# Tuning an antibody Fv against precorrin-4 methylase

Target, precorrin-4 methylase from Salinibacter: MGLIAGAKAPAQAQDASASFANIIVDREGPVFTICPIYALPDTAVASATELRYELTIEQVGISTARSRQSGSFVPEPGRTDTLSTVRIGGPADRLHIHLLVRRGDQIVEEVEEIVQDEDLSMPE

Starting Fv: VH: QVQLQQPGTDLVKPGASVKLSCKASGYTFMSVRMHWVKQRPGQGLEWIGNIFTFIEETNQNEKFKNKATLTVDKSSSTAYMHLSSLTSEDSAVYYCAIQHNFLRYWGQGTTLTVSS VL: DIVMTQSQKFMSTSVGDRVSVTCKASQNVGKYLAWYQQKPGQSPKALIYSASKRYSGVPDRFTGSGSGTDFTLTISDVQSEDLTEYFCEQYYSTTYTFGGGTKLEIK

The two are predicted to dock like this:
Amino acid sequence: MGLIAGAKAPAQAQDASASFANIIVDREGPVFTICPIYALPDTAVASATELRYELTIEQVGISTARSRQSGSFVPEPGRTDTLSTVRIGGPADRLHIHLLVRRGDQIVEEVEEIVQDEDLSMPE
Amino acid sequence: QVQLQQPGTDLVKPGASVKLSCKASGYTFMSVRMHWVKQRPGQGLEWIGNIFTFIEETNQNEKFKNKATLTVDKSSSTAYMHLSSLTSEDSAVYYCAIQHNFLRYWGQGTTLTVSS
Amino acid sequence: DIVMTQSQKFMSTSVGDRVSVTCKASQNVGKYLAWYQQKPGQSPKALIYSASKRYSGVPDRFTGSGSGTDFTLTISDVQSEDLTEYFCEQYYSTTYTFGGGTKLEIK
């Protein structure tokens, strides 16, 4: 599995269907660094609306460990917000990473990433 | 496609400093770990350090902690290595390389000559 | 630091032969071992990752094996372009280290 979320580099142009949430994953040997992000394009309408994220990481190996964290942020046009930086160490065969972004009760973004220990293909 | 552009040569005097560049093109500069590797003529590969470009976290070989400083400029997709107090021991080819679990894409290298 | 030892600096072989290049780690690195090929005047080219997995485009004649501390790169049916230098690298630690290299030369 490639450790980089998003299989394709974004084009310069904005896209009305483009996702603003993403999960950046780095791996050094048995250690993963996970950075959920929210990148509002500079052409977006500023709203000062508070958003809330929930990050769930399920680490599957000999046993399964699950962690969850959440927080609030106010996105700003032209800014990339790093919502959290999480390091996961130790033996694991697979990570299942789930990021939800909400406005109130409404889900506005949902991103899922699965990282397998033996899948080292890079995104094309 | 991922490409790493390094200047081919640099000639400097002993005692000076130099800032070597590695410009990335492709999808992934904001989310890669960039490595720097030294190779003196006729010798093997020596790892200097790396930087995770997104959060700018570094790991460095202790041997180079007082010699090399690693930085990035995200706006230009360029990684830099600053080498200080140059001596003839610093004459080498310096490679940058992107890591994705392993060193996969290597620059062509910059040949640094420190002439006395 | 984890020391990577390639005990043979030079090895003589002939086109068509089978040759094995060895690499020993000073401590257990699991499967976090890569092999590189480097031709004179060129940057390294990755051949093997995770001790035994070939990169896309690497010929089947290159085979990696081993785990833990003892690793082998085997080249079957050696071609003339294979007569160059090979390095191992551990990437288990965040202090990355390379072996000293093994040059394959024509017998």
């Amino acid at each position: 599995m490639g450790l980089i979320a998003g299989a394709k580099a974004p084009a310069q142009a904005q896209d009305a269907s483009a996702s603003f949430a993403n999960i950046i994953v780095d791996r050094e040997g048995p250690v993963f660094t996970i950075c959920p992000i929210y990148a509002l394009p500079d052409t977006a309408v500023a709203s000062a609306t508070e958003l809330r994220y929930e990050l769930t990481i399920e680490q599957v190996g000999i046993s399964t460990a699950r962690s969850r964290q959440s927080g609030s942020f106010v996105p700003e046009p032209g800014r990339t917000d790093t919502l959290s930086t999480v390091r996961i160490g130790g033996p694991a065969d697979r990570l299942h990473i789930h990021l939800l972004v909400r406005r109130g009760d409404q889900i506005v973004e949902e991103v899922e990433e699965i990282v397998q220990d033996e899948d080292l293909s890079m995104p094309e | 496609q991922v490409q790493l552009q390094q200047p081919g040569t640099d000639l400097v005097k002993p005692g000076a400093s130099v800032k070597l560049s590695c410009k990335a093109s492709g999808y992934t500069f904001m989310s890669v770990r960039m490595h720097w590797v030294k190779q003196r003529p006729g010798q093997g590969l020596e790892w200097i350090g790396n930087i995770f470009t997104f959060i700018e976290e570094t790991n460095q070989n202790e041997k180079f902690k007082n010699k090399a400083t690693l930085t990035v400029d995200k706006s230009s997709s360029t990684a830099y290595m600053h080498l200080s107090s140059l001596t003839s021991e610093d004459s080498a080819v310096y490679y940058c390389a992107i890591q994705h679990n392993f060193l996969r894409y290597w620059g062509q290298g910059t040949t640094l000559t420190v002439s006395s | 630091d984890i020391v990577m030892t390639q005990s043979q600096k030079f090895m003589s072989t002939s086109v068509g032969d089978r040759v094995s290049v060895t690499c020993k780690a000073s401590q257990n690195v699991g499967k976090y071992l890569a092999w590189y090929q480097q031709k004179p005047g060129q940057s390294p080219k990755a051949l093997i990752y995770s001790a035994s997995k070939r990169y896309s485009g690497v010929p089947d004649r290159f085979t990696g094996s081993g785990s833990g501390t003892d690793f082998t790169l085997t080249i079957s049916d050696v071609q003339s372009e294979d007569l160059t230098e090979y390095f191992c690298e551990q990437y288990y630690s965040t202090t990355y280290t390379f072996g000293g290299g093994t040059k394959l030369e024509i017998k």

The site centered on the target's Ile24 to Pro30. Heavy Arg33 formed salt bridges with target Asp26 and Glu28, heavy CDR2 reached across neighboring strands, and the light chain met the target's Gly29–Pro30 loop and acidic residues near its C-terminus.

All structures were modelled, and all effects were judged by computational scoring of the interface, without experiments. Each variant was compared with the baseline, the best design up to that point. Numbering runs sequentially along each chain.

## Around target Glu28

The first variant put tryptophan in place of light Tyr96, a CDR3 residue hydrogen-bonded to target Glu28. It underperformed in silico. The complex could not be modelled reliably, so its contacts were unknown, but the loss of a well-placed hydroxyl may have been responsible.

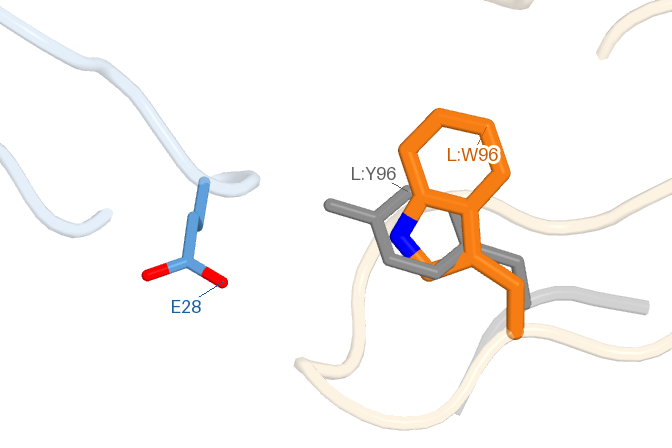
Tryptophan (orange) in place of light Tyr96 (gray), with target Glu28 (blue). The close-ups each come from a single predicted structure, whose polar contacts are dashed; the text goes by what most predictions agree on, which may be fewer bonds.

Tyrosine went in place of heavy Asn50, in CDR2, which only grazed target Glu28. The swap was predicted to be very harmful. No trustworthy binding arrangement emerged, perhaps because a large ring crowded the side chains gathered around that glutamate.

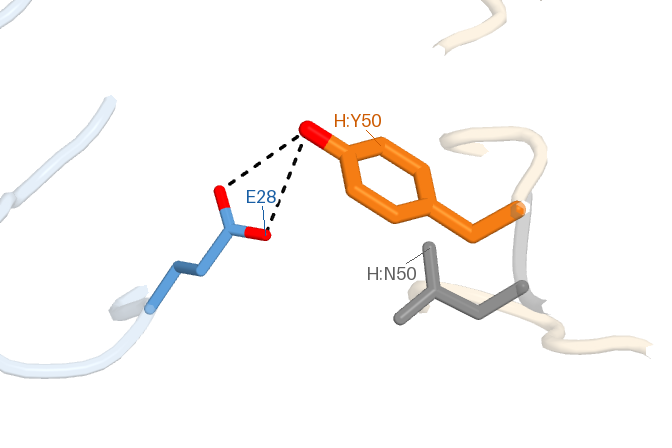
Tyrosine in place of heavy Asn50, with target Glu28.

## Heavy CDR3

Asparagine was tried in place of heavy His100, which rested against target Gly2 and Leu3. The swap was predicted to be harmless, but it offered no gain and was not kept. The Fv shifted, setting the asparagine against target Asp26 and Arg27. Heavy Tyr27 and Val32 met target Met122, and heavy Asn50 hydrogen-bonded to target Glu28. The new contacts apparently just balanced the old.

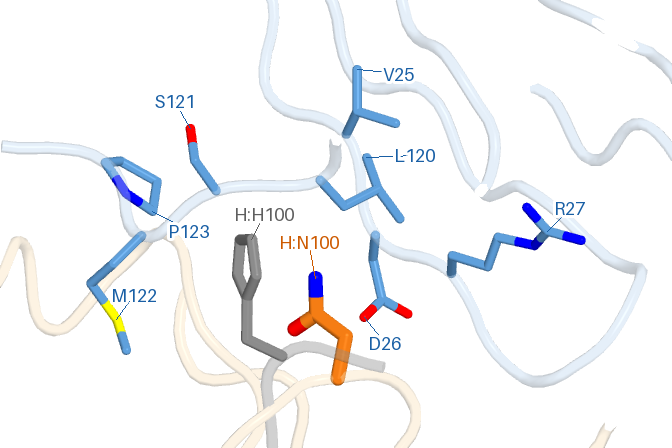
Asparagine in place of heavy His100, with target Val25 to Arg27 and Leu120 to Pro123.

Next came histidine in place of heavy Tyr105, which had no consistent contact with the target. This variant scored about level with the baseline and was set aside. The Fv moved, but histidine found no partner either, suggesting that the position contributed little.

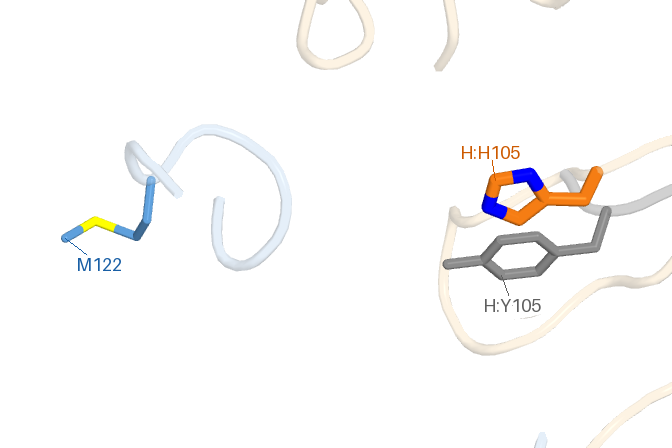
Histidine in place of heavy Tyr105, with target Met122.

## Heavy CDR1 and CDR2 over the strands

Glutamate went in place of heavy Phe52, whose CDR2 ring lay against target Asp26. The variant was far inferior by the score and gave no dependable model of the complex. Losing the ring's packing surface was a likely cause, possibly compounded by repulsion between the two acids.

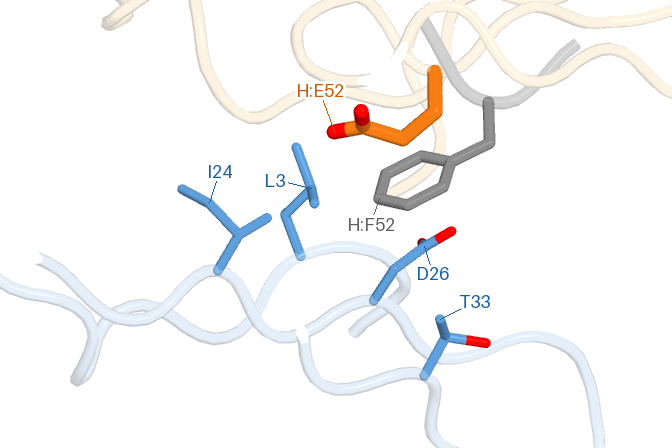
Glutamate in place of heavy Phe52, with target Leu3, Ile24, Asp26 and Thr33.

Alanine was tried in place of heavy Ser31, a CDR1 residue touching target Ile24. It outperformed in silico and became the baseline. Alanine kept the same contact, so the benefit probably came from removing a polar hydroxyl beside a hydrophobic side chain.

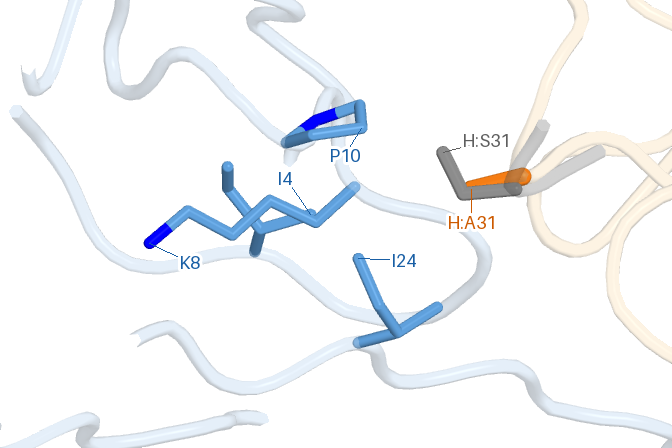
Alanine in place of heavy Ser31, with target Ile4, Lys8, Pro10 and Ile24.

On that background, serine went in place of heavy Phe52, still lying against target Asp26. The swap was expected to hurt badly, and the Fv could not be placed with confidence. Because neutral serine fared as poorly as glutamate, loss of the large aromatic ring explained the pair better than charge alone.

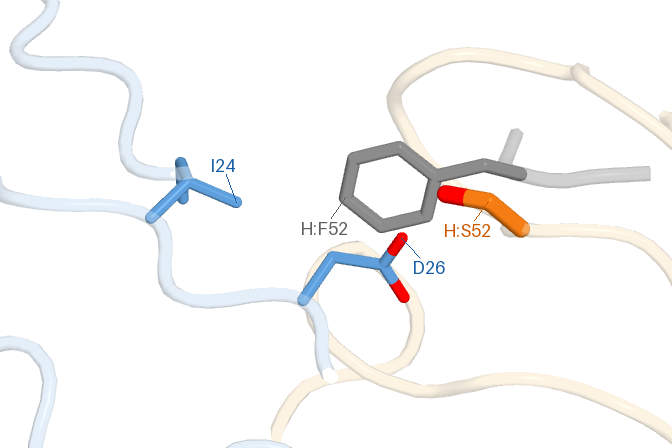
Serine in place of heavy Phe52, with target Ile24 and Asp26.

Another variant had asparagine in place of heavy Thr28, in CDR1. The threonine had touched target Ile4 at the start but had no stable partner in the current baseline. The swap was predicted to be harmful. Asparagine brushed target Leu3, and heavy Asn50 gained a hydrogen bond to target Glu28; neither change explained the decline.

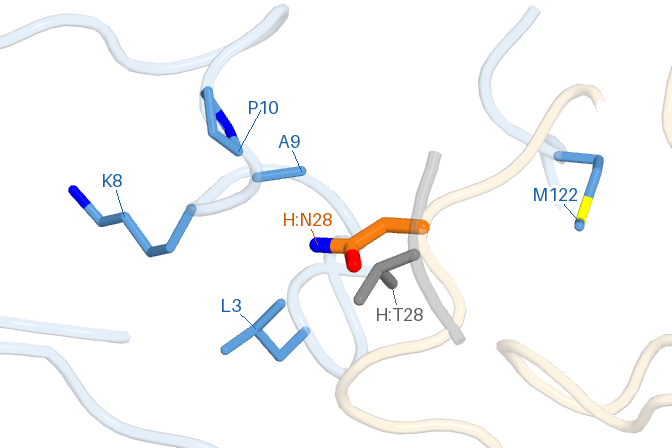
Asparagine in place of heavy Thr28, with target Leu3, Lys8 to Pro10 and Met122.

Threonine was put in place of heavy Glu57, which formed a salt bridge from CDR2 to target Arg87. The variant underperformed in silico. Threonine made no lasting contact, and light Tyr96 lost both its hydrogen bond and its packing with target Glu28, although heavy Phe52 reached target Ile24. A short, neutral side chain presumably could not replace the charge pair.

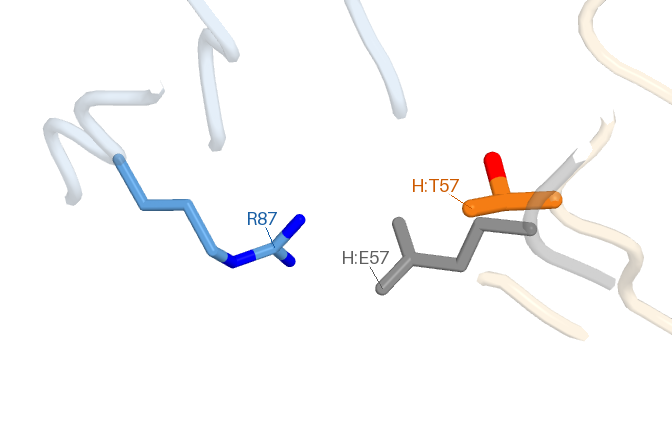
Threonine in place of heavy Glu57, with target Arg87.

Leucine went in place of heavy Phe54, a CDR2 residue covering target Cys35, Ile37, Thr80 and Thr82. This variant was far superior by the score and became the baseline, with heavy Ala31 retained. The Fv repositioned, and leucine kept target Cys35 and Ile37 while exchanging the threonines for Ile24. Its smaller, branched side chain may have fitted this hydrophobic patch better than a flat ring.

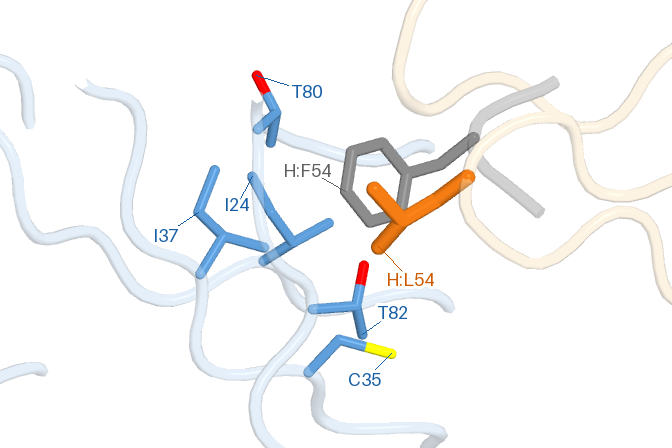
Leucine in place of heavy Phe54, with target Ile24, Cys35, Ile37, Thr80 and Thr82.

## The heavy chain near the target's C-terminus

Tyrosine was tried in place of heavy Val32, a CDR1 residue without a regular target partner. The swap was predicted to be neutral and was not adopted. In a shifted complex, tyrosine skimmed target Met122 and Pro123. Heavy Phe52 met target Ile24 and heavy Gln99 hydrogen-bonded to the target's Arg27 backbone, while heavy Met30 left target Ile37. These changes seemed to cancel.

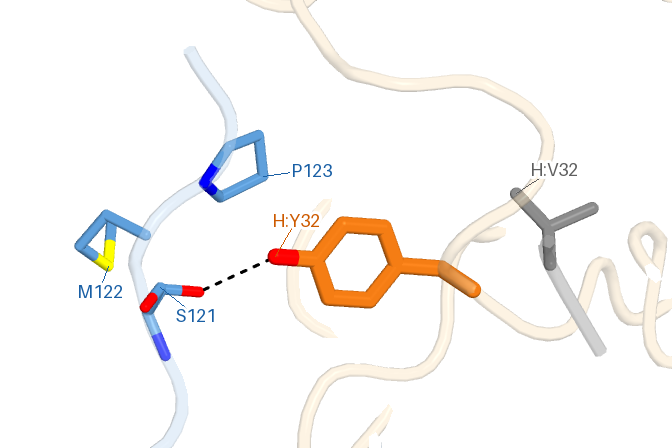
Tyrosine in place of heavy Val32, with target Ser121 to Pro123.

Glycine went in place of heavy Asn101, in CDR3, which lightly touched target Glu118 and Asp119. The score hardly changed, and the baseline stood. The Fv moved, leaving glycine in faint contact with target Leu120. The asparagine side chain had probably supplied little.

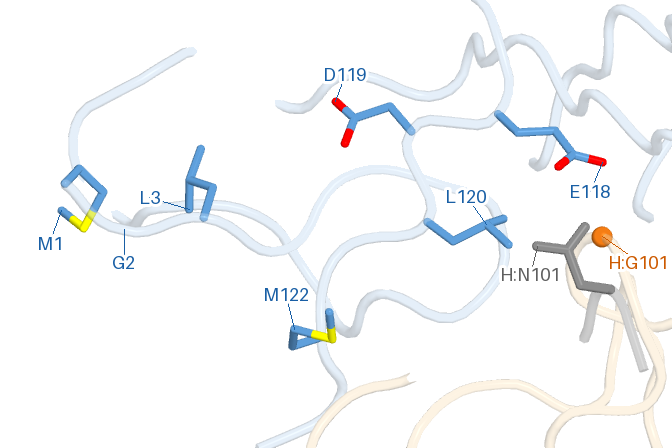
Glycine in place of heavy Asn101, with target Met1 to Leu3, Glu118 to Leu120 and Met122.

## The light loops and heavy CDR2

Serine was put in place of light Thr94, a CDR3 residue packed against target Glu28. The swap was predicted to be harmless but was not carried forward. Serine only just reached the glutamate, while heavy Ile55 settled against target Thr82. The missing methyl group appeared either unimportant or compensated for.

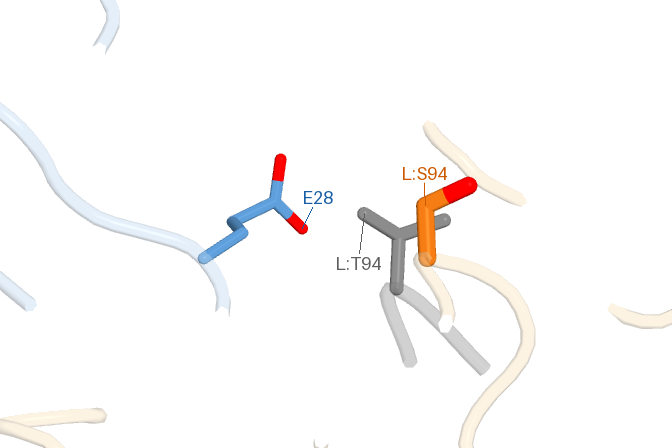
Serine in place of light Thr94, with target Glu28.

Leucine was tried in place of heavy Ile55, in CDR2, which made glancing contacts with target Cys35, Thr82, Thr85 and Arg87. The variant was inferior by the score. Leucine packed against target Cys35 and heavy Gln99 hydrogen-bonded to the target's Arg27 backbone, but the Fv shifted and heavy Met30 lost target Ile37. Isoleucine, which branches closer to the backbone, may have supported the loop better.

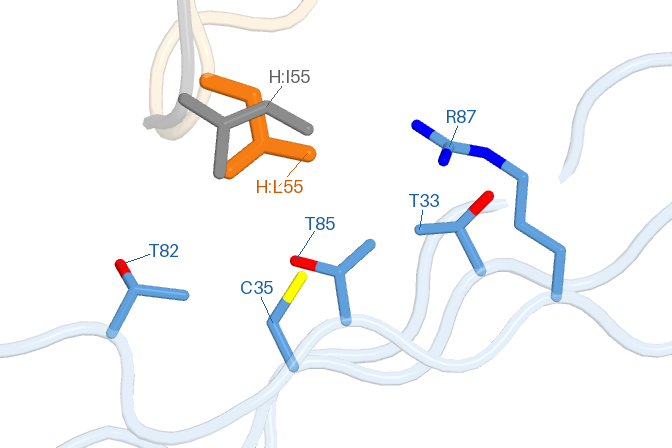
Leucine in place of heavy Ile55, with target Thr33, Cys35, Thr82, Thr85 and Arg87.

Glutamate went in place of light Ser56, a CDR2 residue just within reach of target Pro123. It roughly matched the baseline in silico and was not kept. Glutamate found no stable partner, although in the shifted complex light Tyr32 hydrogen-bonded to the target's Asp119 backbone and light Tyr92 met target Pro123. The added charge probably faced solvent.

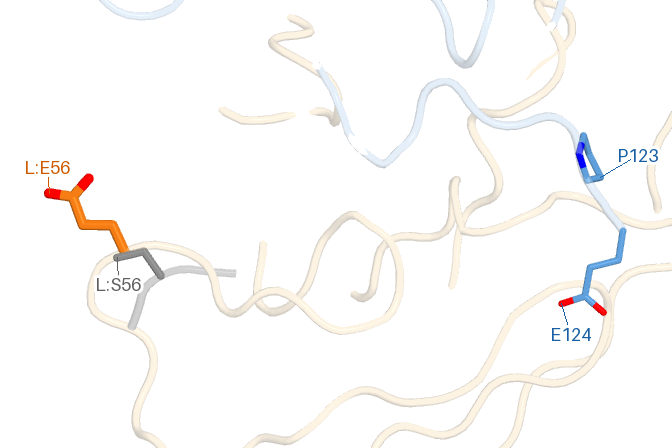
Glutamate in place of light Ser56, with target Pro123 and Glu124.

Arginine was put in place of light Tyr96, which both packed against and hydrogen-bonded to target Glu28. The swap was expected to hurt. Despite its complementary charge, arginine held no consistent contact. The Fv moved, separating light Thr94 from target Glu28 and heavy Met30 from target Ile37. New hydrogen bonds, from heavy Asn50 to target Glu28 and from heavy Gln99 to target Asp26 and the Arg27 backbone, did not make up the difference. Together with the tryptophan variant, this suggested a need for tyrosine's particular shape and hydroxyl.

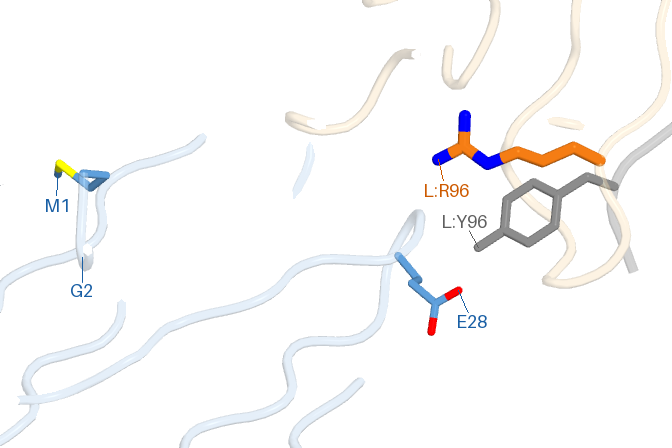
Arginine in place of light Tyr96, with target Met1, Gly2 and Glu28.

## The whole interface

The best design carried alanine in place of heavy Ser31 and leucine in place of heavy Phe54. It far outperformed the starting Fv in silico, and its interface was predicted with confidence.

Final Fv: VH: QVQLQQPGTDLVKPGASVKLSCKASGYTFMAVRMHWVKQRPGQGLEWIGNIFTLIEETNQNEKFKNKATLTVDKSSSTAYMHLSSLTSEDSAVYYCAIQHNFLRYWGQGTTLTVSS VL: DIVMTQSQKFMSTSVGDRVSVTCKASQNVGKYLAWYQQKPGQSPKALIYSASKRYSGVPDRFTGSGSGTDFTLTISDVQSEDLTEYFCEQYYSTTYTFGGGTKLEIK

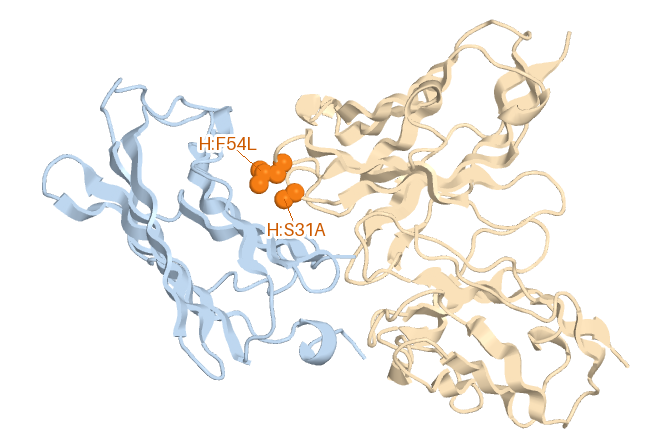
The final complex, with the target in pale blue, the Fv in pale orange, and heavy Ala31 and Leu54 as orange spheres.

The predictions favored aliphatic side chains over target Ile24, Cys35 and Ile37: a small one at heavy 31 and leucine at heavy 54, alongside heavy Met30. They also favored keeping the ring of heavy Phe52 against target Asp26, the charge of heavy Glu57 opposite target Arg87, and the hydroxyl of light Tyr96 at target Glu28.

Other modelled contacts were never varied, so their importance remained untested. Heavy Arg33 paired with target Asp26 and Glu28, heavy Asn59 hydrogen-bonded to that glutamate, light Lys31 paired with target Asp117, and light Tyr32 and Tyr92 covered target Pro30.

The predictions argued against a bulky ring at heavy 50, small polar or acidic residues at heavy 52, and tryptophan or arginine at light 96, as well as asparagine at heavy 28, leucine at heavy 55 and threonine at heavy 57. Swaps in heavy CDR3 and near the target's C-terminus changed little. Overall, the favored binder preserved the polar network around target Glu28 and fitted compact nonpolar side chains to the patch around target Ile24.